Q: Which surface of the target does this 78-residue minibinder cover? The target is a RelE/ParE family toxin from a type II toxin-antitoxin system of an unclassified Rhodohalobacter.

Target sequence: MKQVYWSQKATSDYWKNIDYLLEYWDLKVAHAFIDKTNHTIDLIQKSPEAFPETDYKNIRRAIIVPQITLFYRLNFNDDSIDLLRFWSNFQNPDSISF

Starting binder: QSEESEEEREARAEREYKEAKEYLIKNPGTMPAKELQKLMEEEIYKYYRTMRGGGRRRRRRRRRRRRRKDDFFFFLLQ

Backbone model:
Amino acid sequence: MKQVYWSQKATSDYWKNIDYLLEYWDLKVAHAFIDKTNHTIDLIQKSPEAFPETDYKNIRRAIIVPQITLFYRLNFNDDSIDLLRFWSNFQNPDSISF
Amino acid sequence: QSEESEEEREARAEREYKEAKEYLIKNPGTMPAKELQKLMEEEIYKYYRTMRGGGRRRRRRRRRRRRRKDDFFFFLLQ
């Protein structure tokens, strides 16, 4: 199985989503998001080419919840996967960078 | 000698949570994803339990309204 790594931006995005859920919702909702995230990452690791490609080279996307999409890069050179962004519908889609 | 008030305890927990977050964001490094996820979850739950013991009333406003469509979608995570 390919090794998965978190980028700084993905880690930062994840914490922003967690902080939002803890502030405006509760631990139950945050826990559910954590579980769905972990499950989605496991699916990506198991089947890295099963999720849709984006217009960006070697970058694919997996919907975690309707509001949040996980972008990841499949690295063929070192047989690894980088989690790039946890992108929310609150954000301008034209501002995404990796 | 040095006795920590409830306010000081909560302030320290807030600082420690922020410091842990900043460290883990800056140093995901070569750490495999599952190890990083475990560390982040441990910090989140530690913070929540500390603040829940003292600051639970800070969430009073969000239950009885729909602020945004996006808030409603997060509700569906349950």

A: The binder's first two helices cover the target's N-terminal strand and a helical face that includes Trp15, Ile18 and Asp19. Its third helix reaches toward target Trp25 and Gln67. All structures and outcomes here are computed predictions, and real binding may differ.

Q: With that design as the parent, what does K21T+Q37N do?

A: Binder Lys21 lies against target Trp15 and forms a salt bridge with Asp19, while binder Gln37 hydrogen-bonds to target Trp6 and Asn38. The pair is predicted to be severely damaging. No reliable pose emerges. Shorter side chains may fail to reach these partners, but either substitution could be responsible.

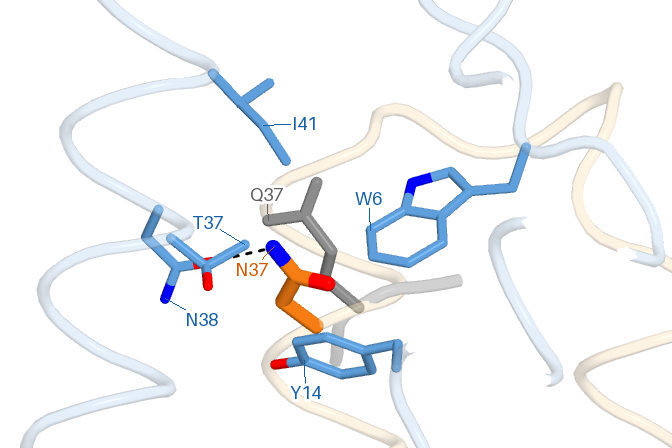
Q37N near target Trp6 and Asn38, with the old side chain gray, the new one orange and target residues blue. The close-ups each come from a single predicted structure, whose polar contacts are dashed; the text follows the consensus of the predictions, so the two can differ.

Q: And Y48S+R63M?

A: Binder Tyr48 rests on target Leu22 and Leu27, and binder Arg63 has no steady partner. This mutant is predicted to be tolerated, with no clear gain, so the parent stays. Serine still touches target Leu27, and binder Tyr47 picks up target Leu22, perhaps compensating.

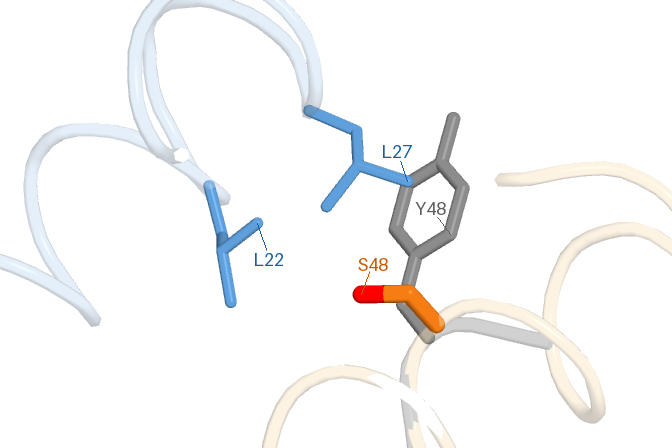
Y48S beside target Leu22 and Leu27.

Q: What about I25T+F74Y?

A: Binder Ile25 touches target Thr11, Ser12 and Trp15, and binder Phe74 sits among target Tyr20, Leu21, Trp25, Gln67 and Ile68. The combination is predicted to be advantageous and becomes the parent. Threonine keeps target Thr11 and Ser12 and hydrogen-bonds to Trp15, while the tyrosine makes no lasting contact. A small hydroxyl side chain plausibly suits this partly polar patch, though neither substitution is tested alone.

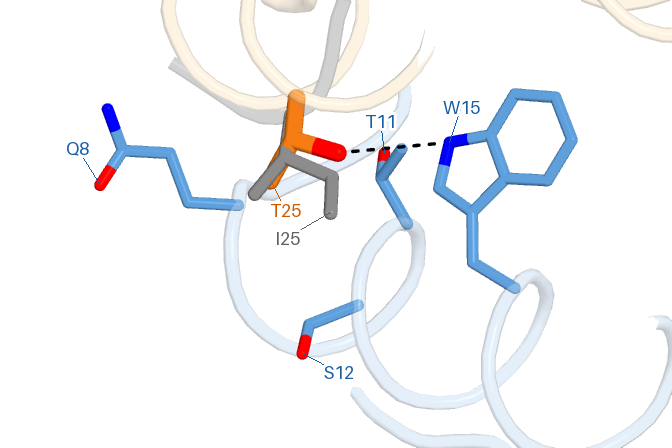
I25T among target Gln8, Thr11, Ser12 and Trp15.

Q: How does E43N+R62Y compare?

A: Binder Glu43 grazes target Trp15, and binder Arg62 leans on target Tyr24. The substitutions are predicted to be tolerated. Neither new residue holds a contact, suggesting the old ones contribute little.

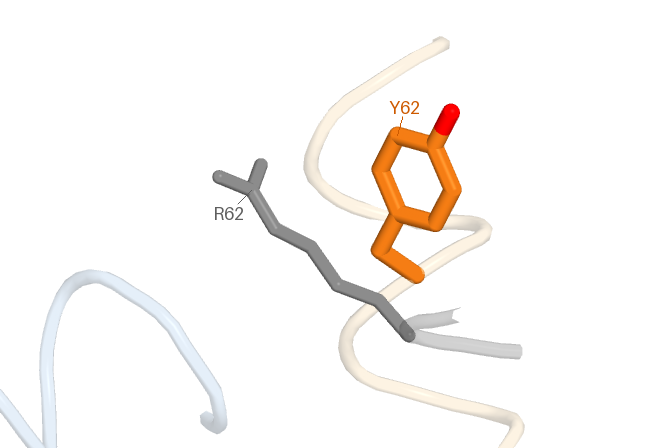
R62Y, with the old binder laid onto the new pose.

Q: What happens with E41N+I44W?

A: Binder Glu41 touches target Ile34 and hydrogen-bonds to Asn38, while binder Ile44 nestles against target Trp15, Ile18 and Ile34. The prediction is strongly damaging. Asparagine keeps its bond and tryptophan reaches target Leu22, Leu27 and His31, but the first helix loses hydrogen bonds to target Gln8, Trp15 and Asp19. Added bulk may wedge the binder away, although the substitutions' effects are not separated.

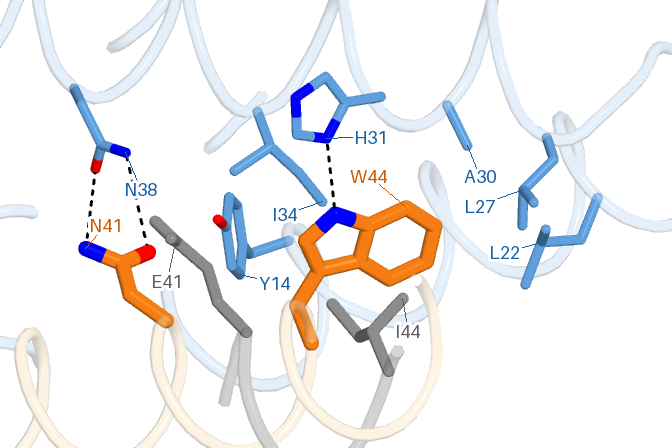
E41N+I44W near target Leu27, His31, Ile34 and Asn38.

Q: And P32V+M40L?

A: Binder Pro32 brushes the target's first strand, and binder Met40 fits among target Trp6, Tyr14 and Trp15. Together the changes are predicted to be very damaging. Valine has no stable contact, leucine keeps only target Trp15, and the pose shifts, breaking binder Ala33's backbone bond to target Val4. A branched side chain may fit those rings poorly, though losing proline could also matter.

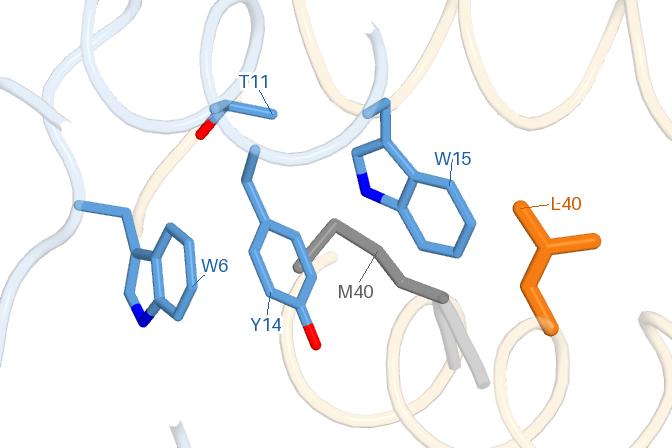
M40L among target Trp6, Thr11, Tyr14 and Trp15.

Q: What does Y45W+R62Y do?

A: Binder Tyr45 touches target Leu27 and hydrogen-bonds to His31, and binder Arg62 meets target Tyr24. This pair is predicted to be tolerated. Tryptophan keeps target Leu27 without the hydrogen bond, and the new tyrosine finds no partner. Hydrophobic contact may suffice at position 45.

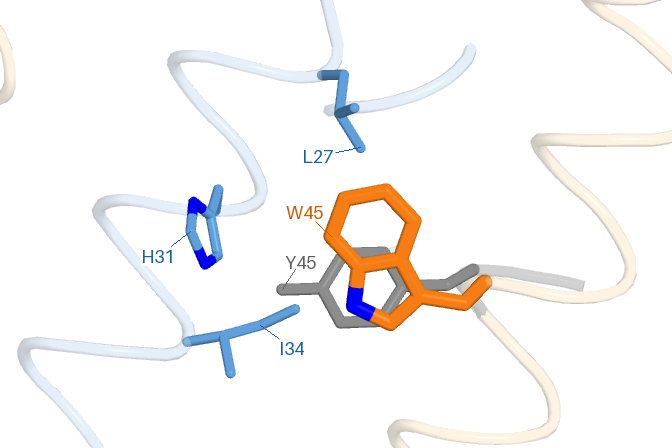
Y45W beside target Leu27, His31 and Ile34.

Q: How about E41V+F72L?

A: Binder Glu41 contacts target Ile34 and Asn38. Binder Phe72 lies on target Gln67 and Phe90, bonding to the former through its backbone. The predicted effect is neutral. Valine retains target Ile34 and leucine disengages, so glutamate's hydrogen bond and the ring's contacts both look dispensable.

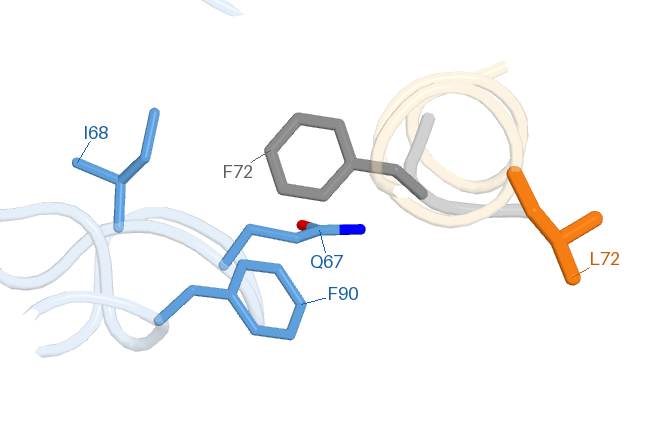
F72L near target Gln67, Ile68 and Phe90.

Q: And R62W+F72Q?

A: The parent's Arg62 touches target Tyr24, and its Phe72 touches target Gln67 and Phe90. Replacing both is predicted to be tolerated. Tryptophan skims target Trp25, while glutamine preserves the phenylalanine's contacts, suggesting that they need no aromatic ring.

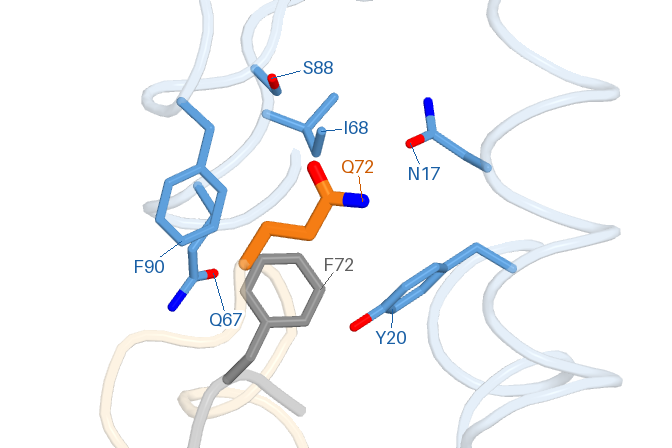
F72Q near target Gln67 and Phe90, with the old binder laid onto the new pose.

Q: What comes of K26H+F75V?

A: Binder Lys26 makes a backbone hydrogen bond to target Gln8, and binder Phe75 rests on target Pro66. The mutant is predicted to be tolerated. Histidine only grazes target Gln8 and valine loses steady contact, so neither interaction seems essential.

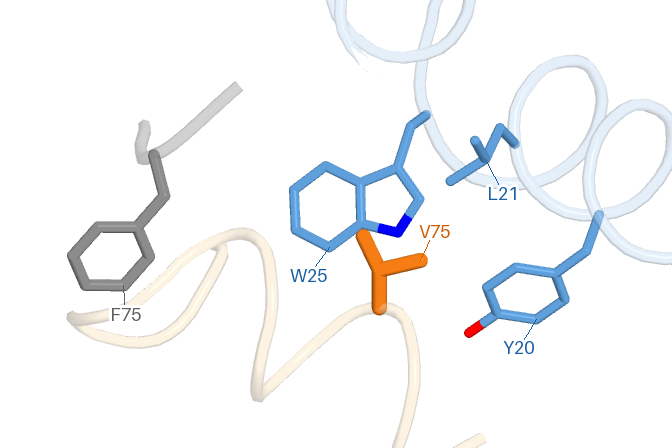
F75V near target Tyr20, Leu21 and Trp25, with the old binder laid onto the new pose.

Q: And K26S+M40I?

A: Binder Lys26 bonds to target Gln8, and binder Met40 touches target Trp6, Tyr14 and Trp15. This combination is predicted to be highly damaging. Serine scarcely reaches target Gln8, isoleucine loses target Trp6, and neighbouring hydrogen bonds to both tryptophans disappear. Branching at position 40 may again disturb the fit, though serine could contribute.

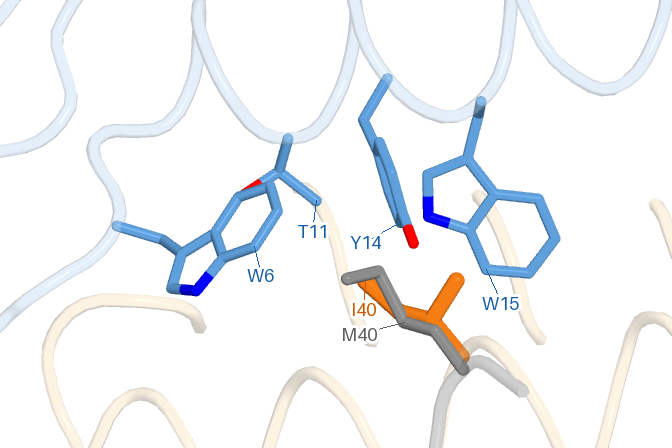
M40I among target Trp6, Thr11, Tyr14 and Trp15.

Q: What about K26R+K69Y?

A: Binder Lys26 has its bond to target Gln8, and binder Lys69 touches target Tyr20. Little change is predicted. Arginine keeps the bond, as is reasonable for a backbone interaction, while tyrosine gives up a contact that appears unimportant.

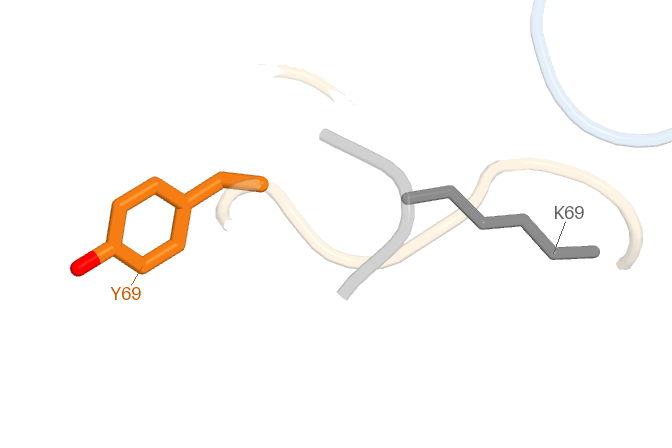
K69Y, with the old binder laid onto the new pose.

Q: How does K21A+R62K fare?

A: Binder Lys21 engages target Trp15 and Asp19, and binder Arg62 touches target Tyr24. The result is predicted to be severely damaging. Alanine still touches target Trp15, but the salt bridge goes, as does binder Thr25's hydrogen bond. The new lysine has no steady partner. Since position 62 accepts other substitutions, the missing salt bridge is the likelier explanation.

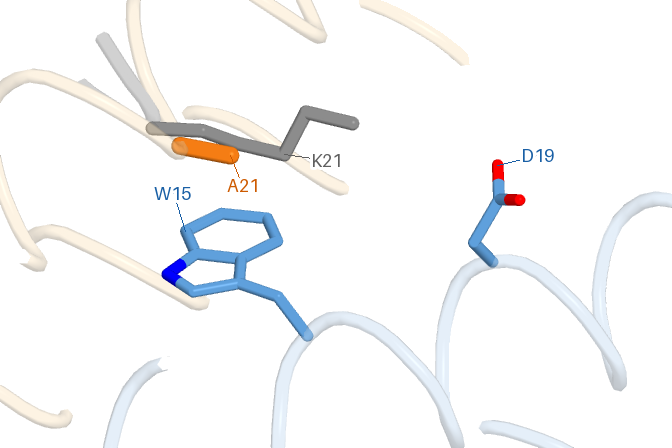
K21A beside target Trp15 and Asp19.

Q: And Y45F+F72D?

A: Binder Tyr45 meets target Leu27 and His31, and binder Phe72 meets target Gln67 and Phe90. These substitutions are predicted to be tolerated. Phenylalanine touches both of the tyrosine's partners without hydrogen bonding, and aspartate just brushes target Gln67. The hydroxyl at position 45 therefore seems optional.

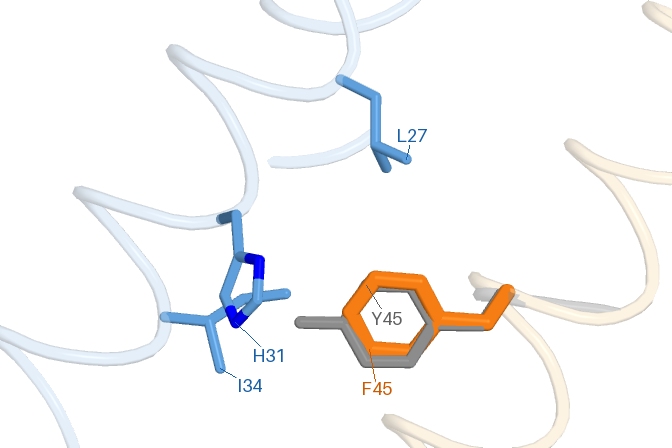
Y45F beside target Leu27, His31 and Ile34.

Q: What does P32N+A33H do?

A: Binder Pro32 skims the target's first strand, where binder Ala33 bonds backbone to backbone with target Val4. The pair is predicted to be tolerated, without improvement. Asparagine hydrogen-bonds to target Gln3, and histidine keeps the backbone bond while adding bonds to target Trp6 and Asn38. Binder Gln37 loses its own bond to target Trp6, so the gains may partly replace existing interactions.

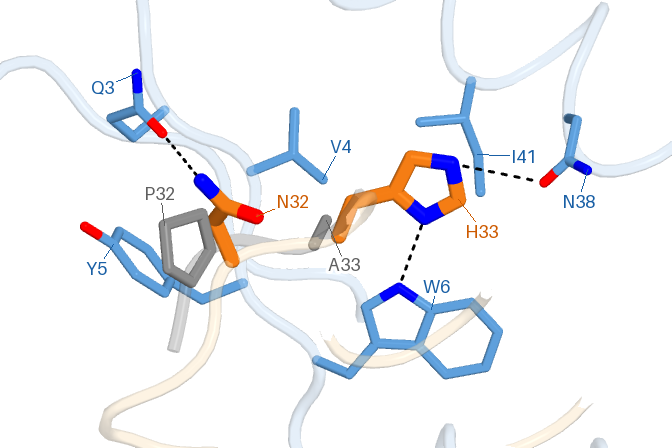
P32N+A33H near target Gln3, Val4, Trp6 and Asn38.

Q: How about K21L+K69S?

A: Binder Lys21 spans target Trp15 and Asp19, and binder Lys69 touches target Tyr20. The mutant is predicted to be very damaging. Its placement is too uncertain to show contacts. Leucine cannot form a salt bridge, which fits the inference that position 21 needs its charge.

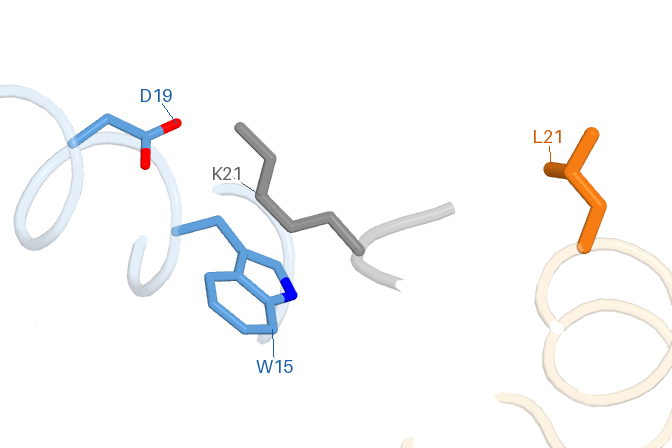
K21L near target Trp15 and Asp19, with the mutant laid onto the parent's pose.

Q: And S5E+P28A?

A: Binder Ser5 has no steady target contact, and binder Pro28 rests on target Trp6 and Gln8. This pair is predicted to be advantageous and becomes the parent. Glutamate remains unengaged, while alanine touches target Trp6 and Thr11, and binder Gly29 gains a backbone-to-backbone hydrogen bond with target Trp6. Removing the proline ring may let the chain settle against the strand, though an indirect effect of S5E remains possible.

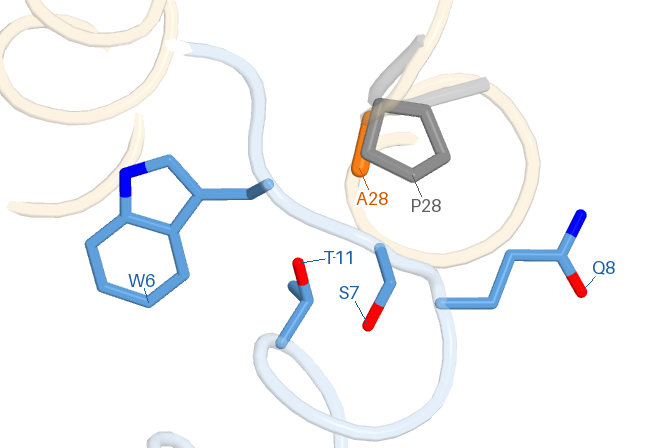
P28A beside target Trp6, Ser7, Gln8 and Thr11.

Q: What happens with R61Q+R64A?

A: Binder Arg61 has no regular partner, and binder Arg64 only grazes target Asp26. The changes are predicted to be tolerated. Neither replacement engages the target, and there is probably little to lose here.

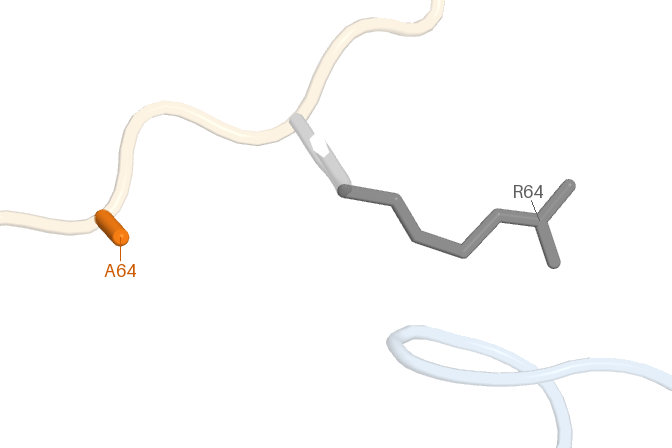
R64A, with the old binder laid onto the new pose.

Q: And L36K+M40F?

A: Binder Leu36 leans on target Trp6, and binder Met40 on target Trp6, Tyr14 and Trp15. This mutant is predicted to be strongly damaging. Both replacements keep those partners and add target Thr11, yet binder Thr25 loses its bond to target Trp15. A rigid ring or a partly buried charge may disturb the fit despite the added contact.

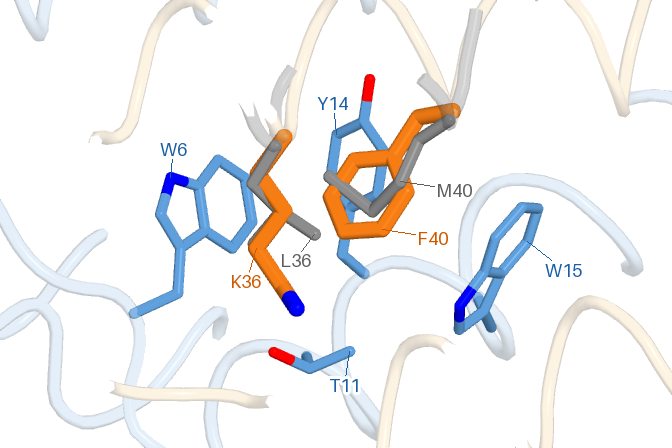
L36K+M40F among target Trp6, Thr11, Tyr14 and Trp15.

Q: Which design is best overall?

A: The one carrying S5E+I25T+P28A+F74Y, a combination predicted to be highly advantageous over the start, with a confidently modelled interface.

Its sequence: QSEEEEEEREARAEREYKEAKEYLTKNAGTMPAKELQKLMEEEIYKYYRTMRGGGRRRRRRRRRRRRRKDDFFYFLLQ

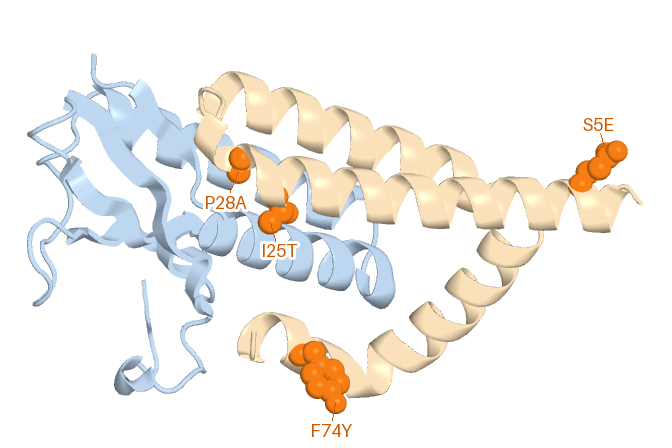
The final complex, with the target pale blue, the binder pale orange and the substituted side chains as orange spheres.

Q: What does this target want from a binder?

A: The predictions favor a close fit around target Trp6 and Trp15, although paired substitutions leave individual roles inferred. They favor flexible methionine at binder position 40, with moderately sized hydrophobic side chains at 36 and 44. Binder position 21 appears to need lysine's length and positive charge to span target Trp15 and Asp19, while threonine at 25 offers that tryptophan a hydrogen bond. Alanine at binder position 28 goes with backbone bonds from binder Gly29 and Ala33 to the target's strand, and binder Gln37 links target Trp6 and Asn38.

Binder positions 45 and 48 and much of the third helix look permissive. The predictions disfavor removing the charge at 21, and mutants with branched or aromatic side chains at 40, a charge at 36 or extra bulk at 44, even when they add contacts.